# Side-chain replacements in a minibinder against an FHA domain-containing protein

The target was an FHA domain-containing protein from Salipaludibacillus, and the sequence used may represent only one domain of it.

Target sequence: MGLDMYLIKKDLVEPDQISNEHVVLYWRKANQIHHWFVTNIQEGVDECGMFEVTFQDLTKLYHCCRSVLRQNERAPYLLPTKEGFFFGSTEYDQYFFYEIKRTKVELRNLLATFDFNKEKLYYTSWW

Starting binder, 76 residues: NDEDEREEKEYLIRRLERERRKASPEERRPIEAMIELLRSAPPSERRSELARIRARYPTDSAEIQRLFRVMFVILQ

This is the structural model for those sequences.
Amino acid sequence: MGLDMYLIKKDLVEPDQISNEHVVLYWRKANQIHHWFVTNIQEGVDECGMFEVTFQDLTKLYHCCRSVLRQNERAPYLLPTKEGFFFGSTEYDQYFFYEIKRTKVELRNLLATFDFNKEKLYYTSWW
Amino acid sequence: NDEDEREEKEYLIRRLERERRKASPEERRPIEAMIELLRSAPPSERRSELARIRARYPTDSAEIQRLFRVMFVILQ
């Protein structure tokens, strides 16, 4: 139980049909990252929908992560935590920053390798 | 802190070195220019130097185009 978050490479109508071969990136209870997607991609809607994300969108998130890592005090302004049922801790602690670092590294790899001209990526969450 | 800048530069150099070993002689030239850029150019000049390298080595190589893409992303 809790917040599961996915970047997937096809349009899935129902999240419970997600298979490992479609998942490009996964997070568990990274509520600050989920909040970023809700705010910047989903227009504030948080109802377990599915939303296309672009190269430009992920580049912005990558740089938000880098900015927070360079100046940790900017975290509440750039990647604020979000409360939710089983969304995980909202503390700006070592686990928060560990997740930001992992996200930076994973996004860097994705931005370097994924062919955005041939396939689409979608953010979806399940909670 | 400068750790983030060091990490991203090291990532780029490792990736460029890996691609240089696989590259044709024609592809190797822009890769070597990108490595030299990272090793010698001050951070503030890197994006403009990268743009000049891309203009100097026009290419249809998907591999080289992806390297320029990730370089521009990271050096933003």

The site was largely helical. It combined a basic patch (target Arg66, Arg70, Lys101, Lys104 and Arg108) with a mostly nonpolar surface (target Phe55, Tyr62, Leu111 and Ala112). The starting binder met the first with acidic residues on helix 1 and the second mainly with helix 4. All structures and binding changes were computed, and none was confirmed by measurement. Each step modified the working design, meaning the best-ranked binder up to that point, and was compared with it. Replacements always refer to binder residues.

## The nonpolar surface and the basic patch

With Tyr11Gln, Val70Ala and Val73Ile introduced in step 1, predicted affinity fell sharply, and the variant was set aside. It could not be placed reliably on the target. Binder Tyr11 had rested on target Arg108, binder Val70 on target Ala112, and binder Val73 on target Phe55 and Tyr62. Disturbing three packing contacts at once may have loosened the fit, but no single replacement could be blamed.

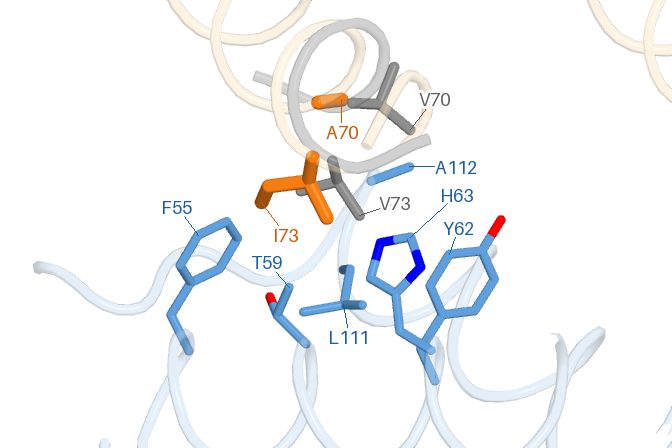
Val73Ile and Val70Ala laid onto the earlier pose near target Phe55, Tyr62 and Ala112, with old side chains gray, new ones orange and target residues blue. These views use one predicted model apiece and draw its polar contacts as dashes; the text counts only contacts that most of the models share.

Step 2 tested Glu8Asp, which tended to leave predicted binding alone and was not adopted. The shorter acid on helix 1 kept the hydrogen bond to target Tyr62 and the salt bridges to target Lys104 and Arg108, but gave up its packing against target Arg66, Lys104 and Arg108. The carboxylate therefore seemed to matter more than the chain carrying it.

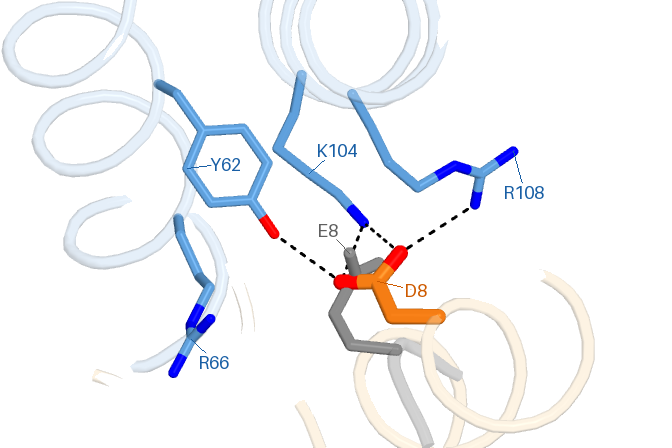
Glu8Asp with target Tyr62, Arg66, Lys104 and Arg108.

What Asp4Gly, Glu5Ala and Val73Ala produced in step 3 was much weaker predicted binding, and they were dropped. No dependable complex emerged. Both binder acids had paired with target Arg66 and Arg70, and Asp4 also with target Lys104. The small substitutes offered no charge, while alanine at position 73 offered less surface to the target's aromatic rings.

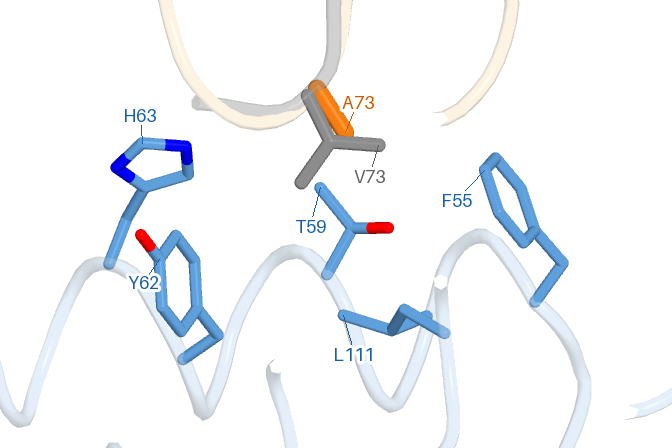
Val73Ala laid onto the earlier pose near target Phe55, Tyr62 and Leu111.

For predicted binding, Glu7Leu, Glu8Lys and Tyr11Phe in step 4 were highly detrimental and were discarded. The binding mode became uncertain. Binder Glu7 had bridged target Lys101 and Lys104, which leucine cannot do, and lysine at position 8 would bring positive charge toward target Lys104 and Arg108. Poorer charge pairing was a plausible cause, although Tyr11 also lost its hydroxyl.

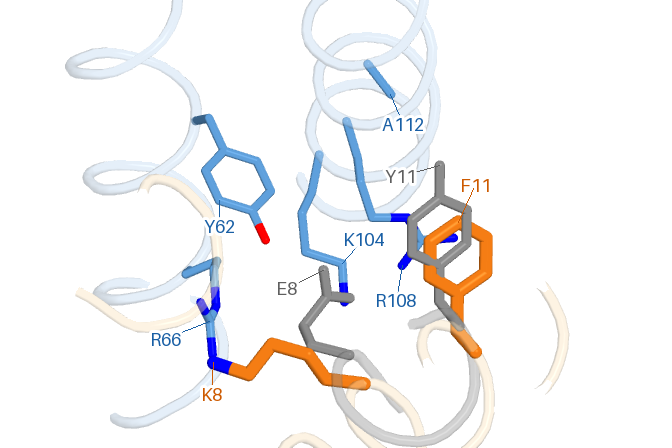
Glu8Lys and Tyr11Phe laid onto the earlier pose near target Tyr62, Lys104 and Arg108.

## Helix 4 and the surface around target Leu111

Within the binder, Arg15Lys, Arg69Glu and Ile74Asp in step 5 greatly decreased predicted affinity and were rejected. The model found no convincing pose. Binder Arg15 had hydrogen-bonded to the backbone of target Ala112, binder Arg69 had lain against target Phe55, and binder Ile74 against target Tyr62 and Arg108. Placing two carboxylates at these packing positions may have been costly, since charged groups resist leaving water.

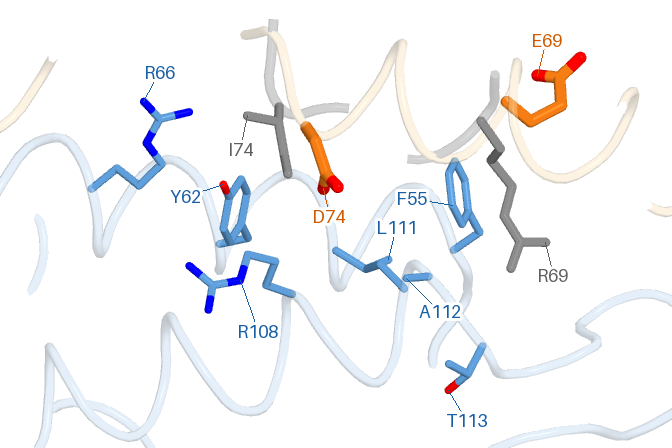
Ile74Asp and Arg69Glu laid onto the earlier pose near target Phe55, Tyr62 and Arg108.

With Val73Leu in place in step 6, the binder appeared to match the working design in predicted binding, so valine stayed. Leucine kept contact with target Tyr62 and traded Phe55 for Thr59 and Leu111. Binder Arg15 and Arg69 lost their hydrogen bonds to the target backbone. Position 73 apparently had room for a somewhat larger aliphatic group.

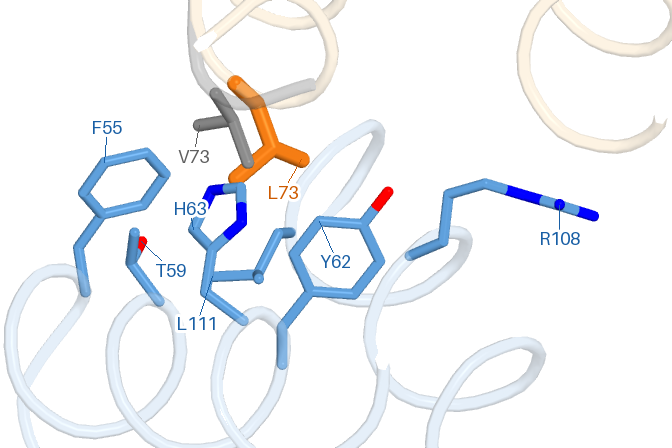
Val73Leu with target Phe55, Thr59, Tyr62 and Leu111.

When step 7 introduced Asn1Asp, Arg15Pro and Arg69Pro, predicted affinity dropped steeply, and none was kept. No trustworthy pose was obtained. Binder Asn1 had contacted target Arg70 through its backbone, which aspartate could also do. The prolines were likelier culprits, because each fell within a helix and removed a backbone hydrogen-bond donor.

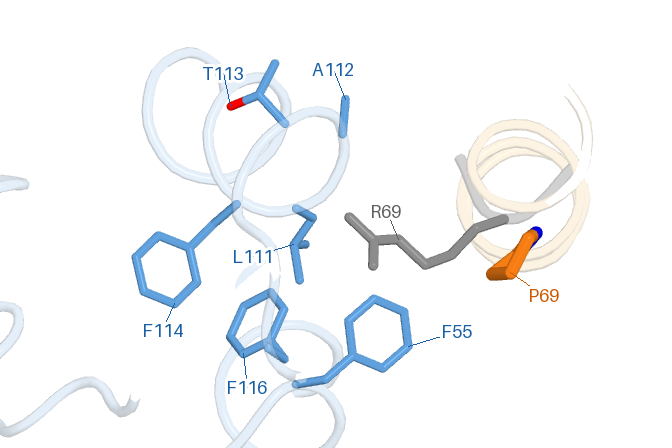
Arg69Pro laid onto the earlier pose near target Phe55, Leu111 and Phe114.

Step 8 examined Arg69Asn, which tended to improve predicted binding and entered the working design. Asparagine still packed against target Phe55 but lacked arginine's hydrogen bonds to the backbone of target Leu111 and Phe114. Nearby, binder Val70 reached target Leu111 and binder Arg66 paired with target Asp115, while binder Asp4, Glu8 and Arg15 each lost a contact. The compact, neutral side chain may have let helix 4 settle more favorably.

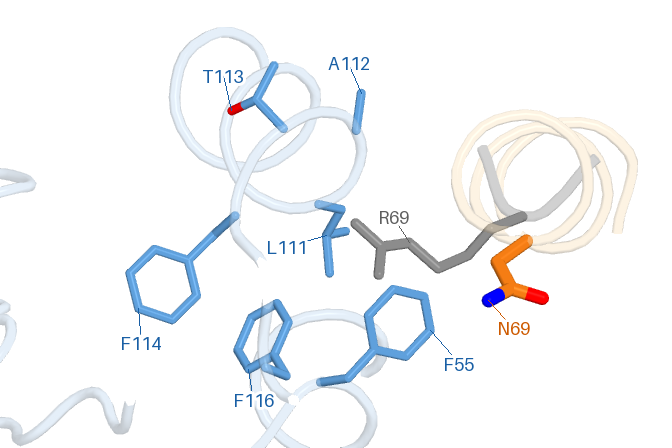
Arg69Asn with target Phe55, Leu111 and Phe114.

What Asp4Gln, Arg66His and Ile74Arg produced in step 9 was far weaker predicted binding, and they were abandoned. The binder's placement was no longer well defined. Glutamine could not reproduce the salt bridges from binder Asp4 to target Arg66 and Arg70, and histidine was a poor substitute for binder Arg66 opposite target Asp115. Arginine at position 74 would also put positive charge beside target Arg108. Any of these could have contributed.

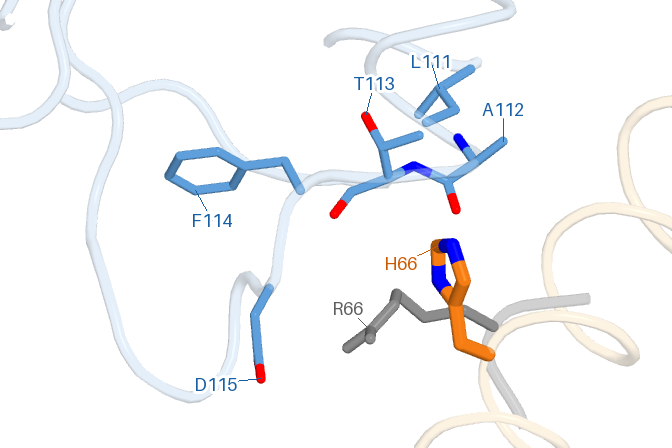
Arg66His laid onto the earlier pose near target Thr113 and Asp115.

## Helix 1 and the basic patch

For predicted binding, Glu7Lys, Tyr11Phe and Arg15Lys in step 10 were detrimental and were not retained. Lysine at position 7 exchanged salt bridges with target Lys101 and Lys104 for a like-charge approach to Lys101. Phenylalanine packed on target Arg108 and Ala112, and residue 15 still only grazed the target. The charge reversal was the most likely cause, though it was not tested alone.

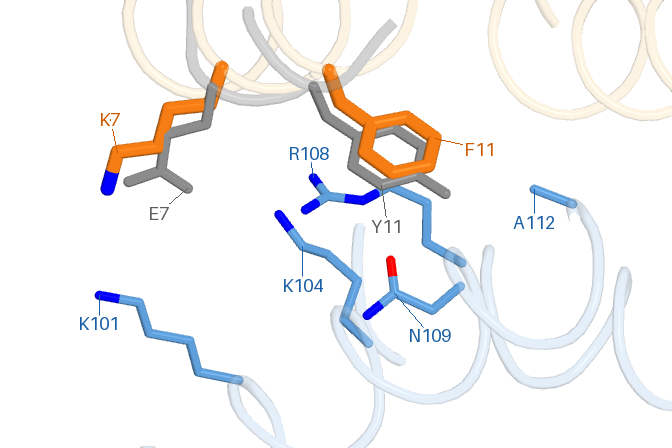
Tyr11Phe and Glu7Lys with target Lys101, Lys104, Arg108 and Ala112.

In step 11, Asp2Asn, Glu8Asp and Arg56Glu increased the binder's predicted affinity, and all three were carried forward. Binder Asp8 retained the polar contacts with target Tyr62, Lys104 and Arg108, while binder Asp4 shifted from target Arg66 and Arg70 to Lys101 and Lys104. Binder positions 2 and 56 made no lasting target contact. Since Glu8Asp alone had been neutral in the starting design, the gain could be assigned only to the combination in this background.

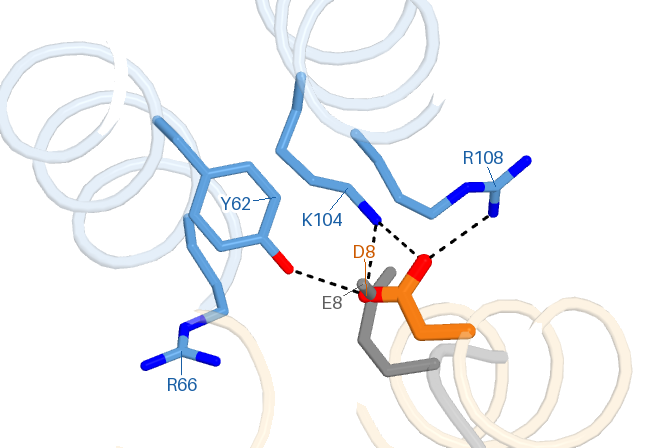
Glu8Asp with target Tyr62, Arg66, Lys104 and Arg108.

With Glu5Asp, Glu49Ala and Asp60Pro in place in step 12, the binder was predicted to fall far short of the working design, which stood. Residue 5 still paired with target Arg70, and the other two lay away from the interface. Binder Asp4 lost its salt bridge to target Lys104, but the contacts did not explain so large a decline.

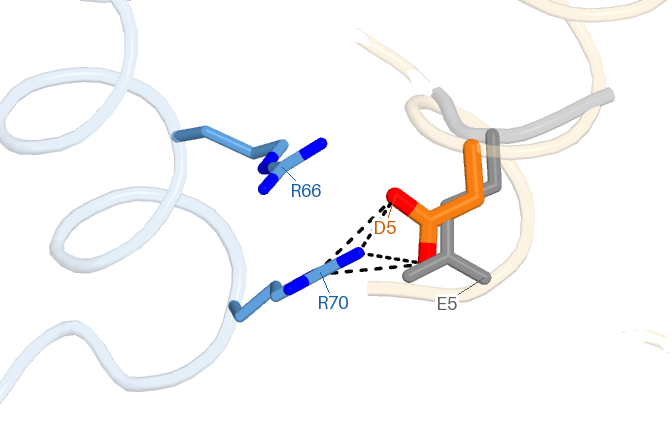
Glu5Asp with target Arg66 and Arg70.

## The rim around target Ala112

With Arg15Tyr introduced in step 13, predicted affinity fell markedly, and tyrosine was rejected. Arginine, on helix 1, had only brushed target Ala112 and Thr113, whereas tyrosine packed on both and hydrogen-bonded to the Ala112 backbone. However, binder Arg66 lost its contacts with target Thr113 and Asp115, gaining only a bond to that same backbone, and binder Val70 left target Leu111. The ring may have made its contacts by displacing more useful ones on helix 4.

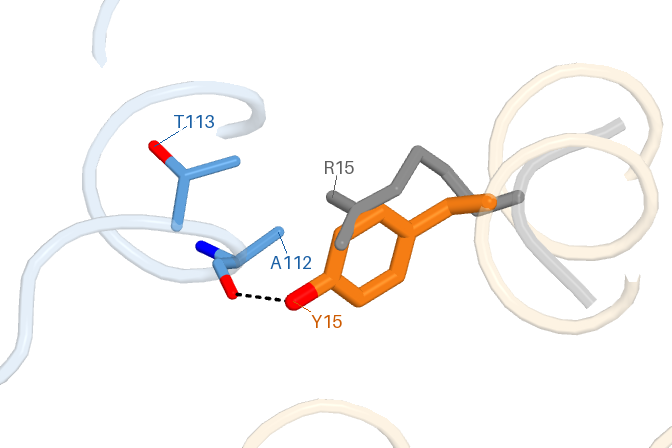
Arg15Tyr with target Ala112 and Thr113.

Step 14 tested Val70Leu, which considerably worsened predicted binding and was dropped. Leucine touched target Leu111 and Ala112 just as valine had. Yet packing was lost between binder Asp4, Asp8 and Arg66 and target Lys101, Arg108 and Thr113, respectively. This suggested a close fit at position 70, where extra length shifted the binder.

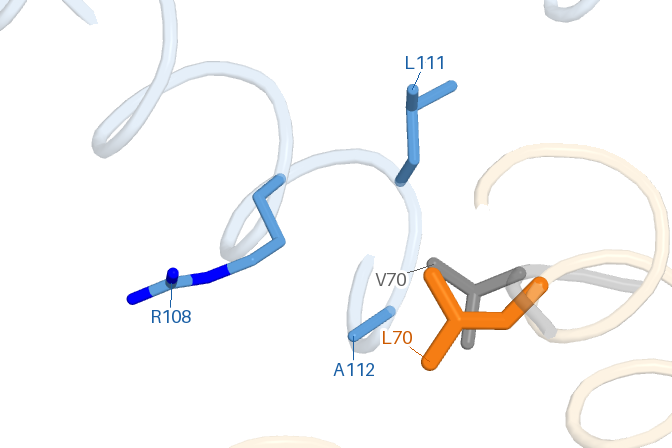
Val70Leu with target Arg108, Leu111 and Ala112.

What Asp4Ser, Glu5Asn and Val70Leu produced in step 15 was much weaker predicted binding, and the set was discarded. No reliable pose was found. The neutral side chains could not form the salt bridges from binder Asp4 to target Lys101 and Lys104 or from binder Glu5 to target Arg70. Val70Leu had been strongly unfavorable alone, so the cost of removing the acids remained unclear.

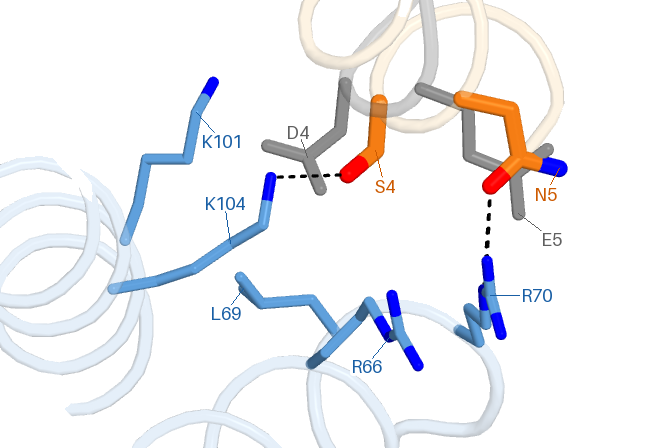
Asp4Ser and Glu5Asn laid onto the earlier pose near target Arg70, Lys101 and Lys104.

For predicted binding, Arg15Leu, Ser40Asn and Arg47Tyr in step 16 were beneficial and joined the working design. Leucine only skimmed target Ala112, and binder positions 40 and 47, on helices 2 and 3, stayed clear of the target. Binder Asp8 lost its packing on target Arg108. The contacts did not account for the gain, although removing two arginines may have suited a basic site.

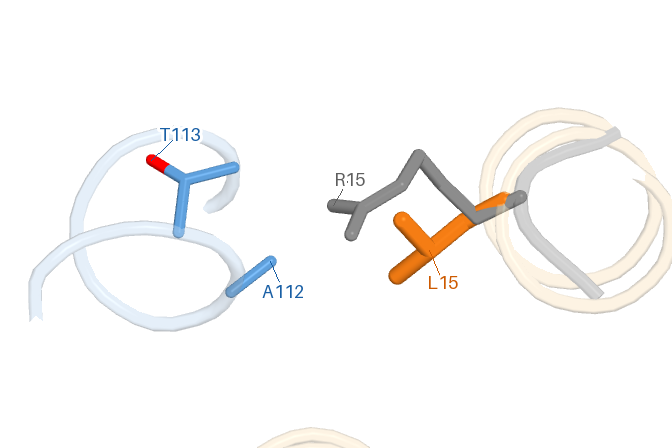
Arg15Leu with target Ala112 and Thr113.

Within the binder, Val70Pro in step 17 decreased predicted affinity, and valine was kept. Proline maintained contact with target Leu111 and Ala112 and added Phe55. However, binder Asp8 lost its hydrogen bond to target Tyr62, and binder Tyr11 and Arg66 lost packing on target Ala112 and Thr113, respectively. Proline may have distorted helix 4 and, like leucine, upset the fit elsewhere.

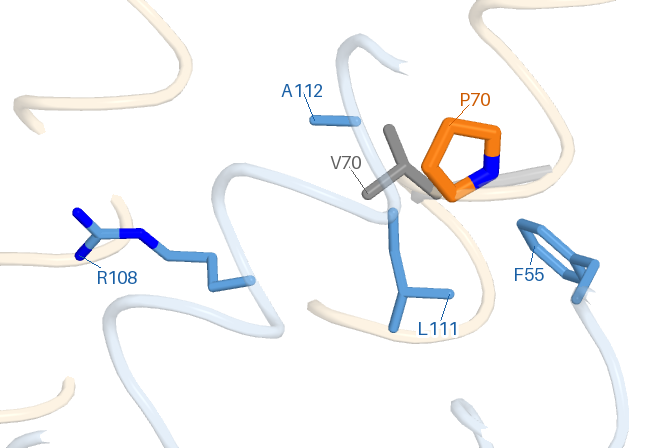
Val70Pro with target Phe55, Leu111 and Ala112.

## Binder surfaces away from the site

With Arg52Ala in place in step 18, predicted binding matched that of the working design, which was left unchanged. Neither side chain at this helix 3 position engaged the target. Removing a remote positive charge was thus not sufficient in itself for a predicted gain.

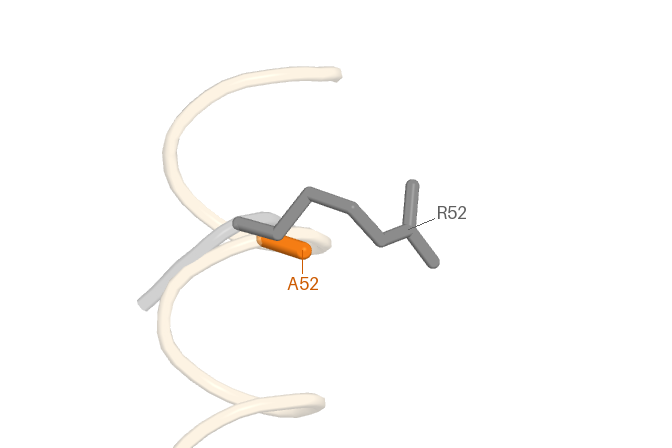
Arg52Ala, with no target residue near enough to be drawn.

With Pro30Ala introduced in step 19, predicted affinity held steady, and the replacement was not adopted. This helix 2 position had no sustained target contact before or after. Binder Asp8 regained packing on target Arg108 and binder Tyr11 hydrogen-bonded to target Asn109, without evident benefit.

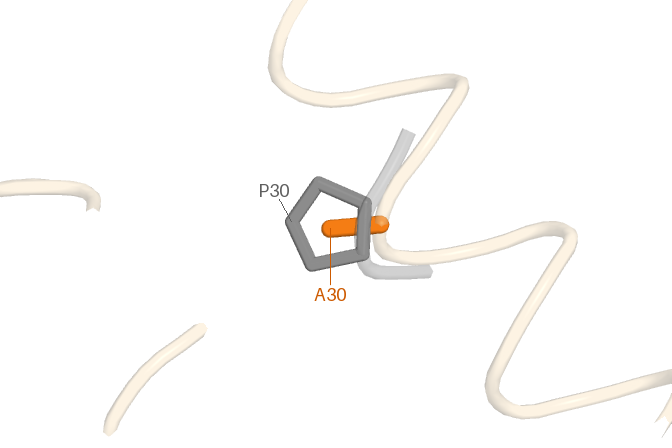
Pro30Ala, with no target residue near enough to be drawn.

## The binder and its interface

The best design was that of step 16, carrying Asp2Asn, Glu8Asp, Arg15Leu, Ser40Asn, Arg47Tyr, Arg56Glu and Arg69Asn. It was predicted to bind far better than the starting binder, and its interface was modelled with confidence.

Final sequence: NNEDEREDKEYLIRLLERERRKASPEERRPIEAMIELLRNAPPSERYSELARIRAEYPTDSAEIQRLFNVMFVILQ

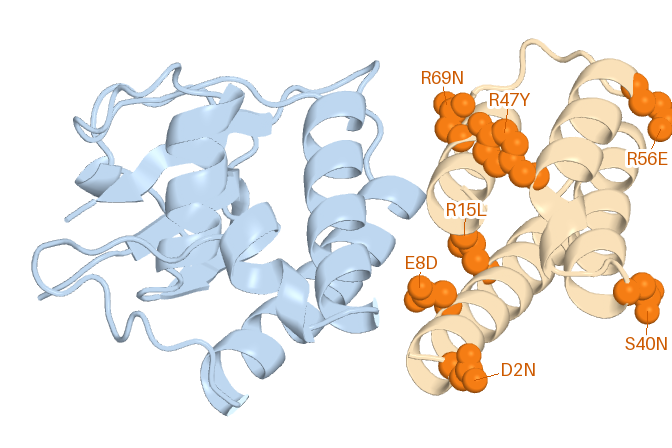
The final complex, with the target pale blue, the binder pale orange and side chains that differ from the start as orange spheres.

On helix 1, the predictions favored acids facing the target's basic patch: binder Asp4 and Glu7 toward the lysines, Glu5 toward Arg70, and Asp8 toward Lys104, Arg108 and Tyr62. Binder Tyr11 supplied an aromatic ring against target Arg108, Asn109 and Ala112. Much of this evidence came from combined replacements, so individual contributions remained uncertain.

On helix 4, the predictions favored a compact, neutral Asn69 against target Phe55 and a small Val70 against target Leu111 and Ala112. Valine or leucine suited binder position 73 beside target Tyr62. The best design also retained Ile74 against target Arg108 and binder Arg66 opposite target Asp115.

The predictions argued against neutralizing or reversing the helix 1 acids, placing proline in the contacting helices or charge at binder position 74, and using leucine at position 70 or tyrosine at position 15. They favored preserving the fit of both helices together over adding contacts at any one residue.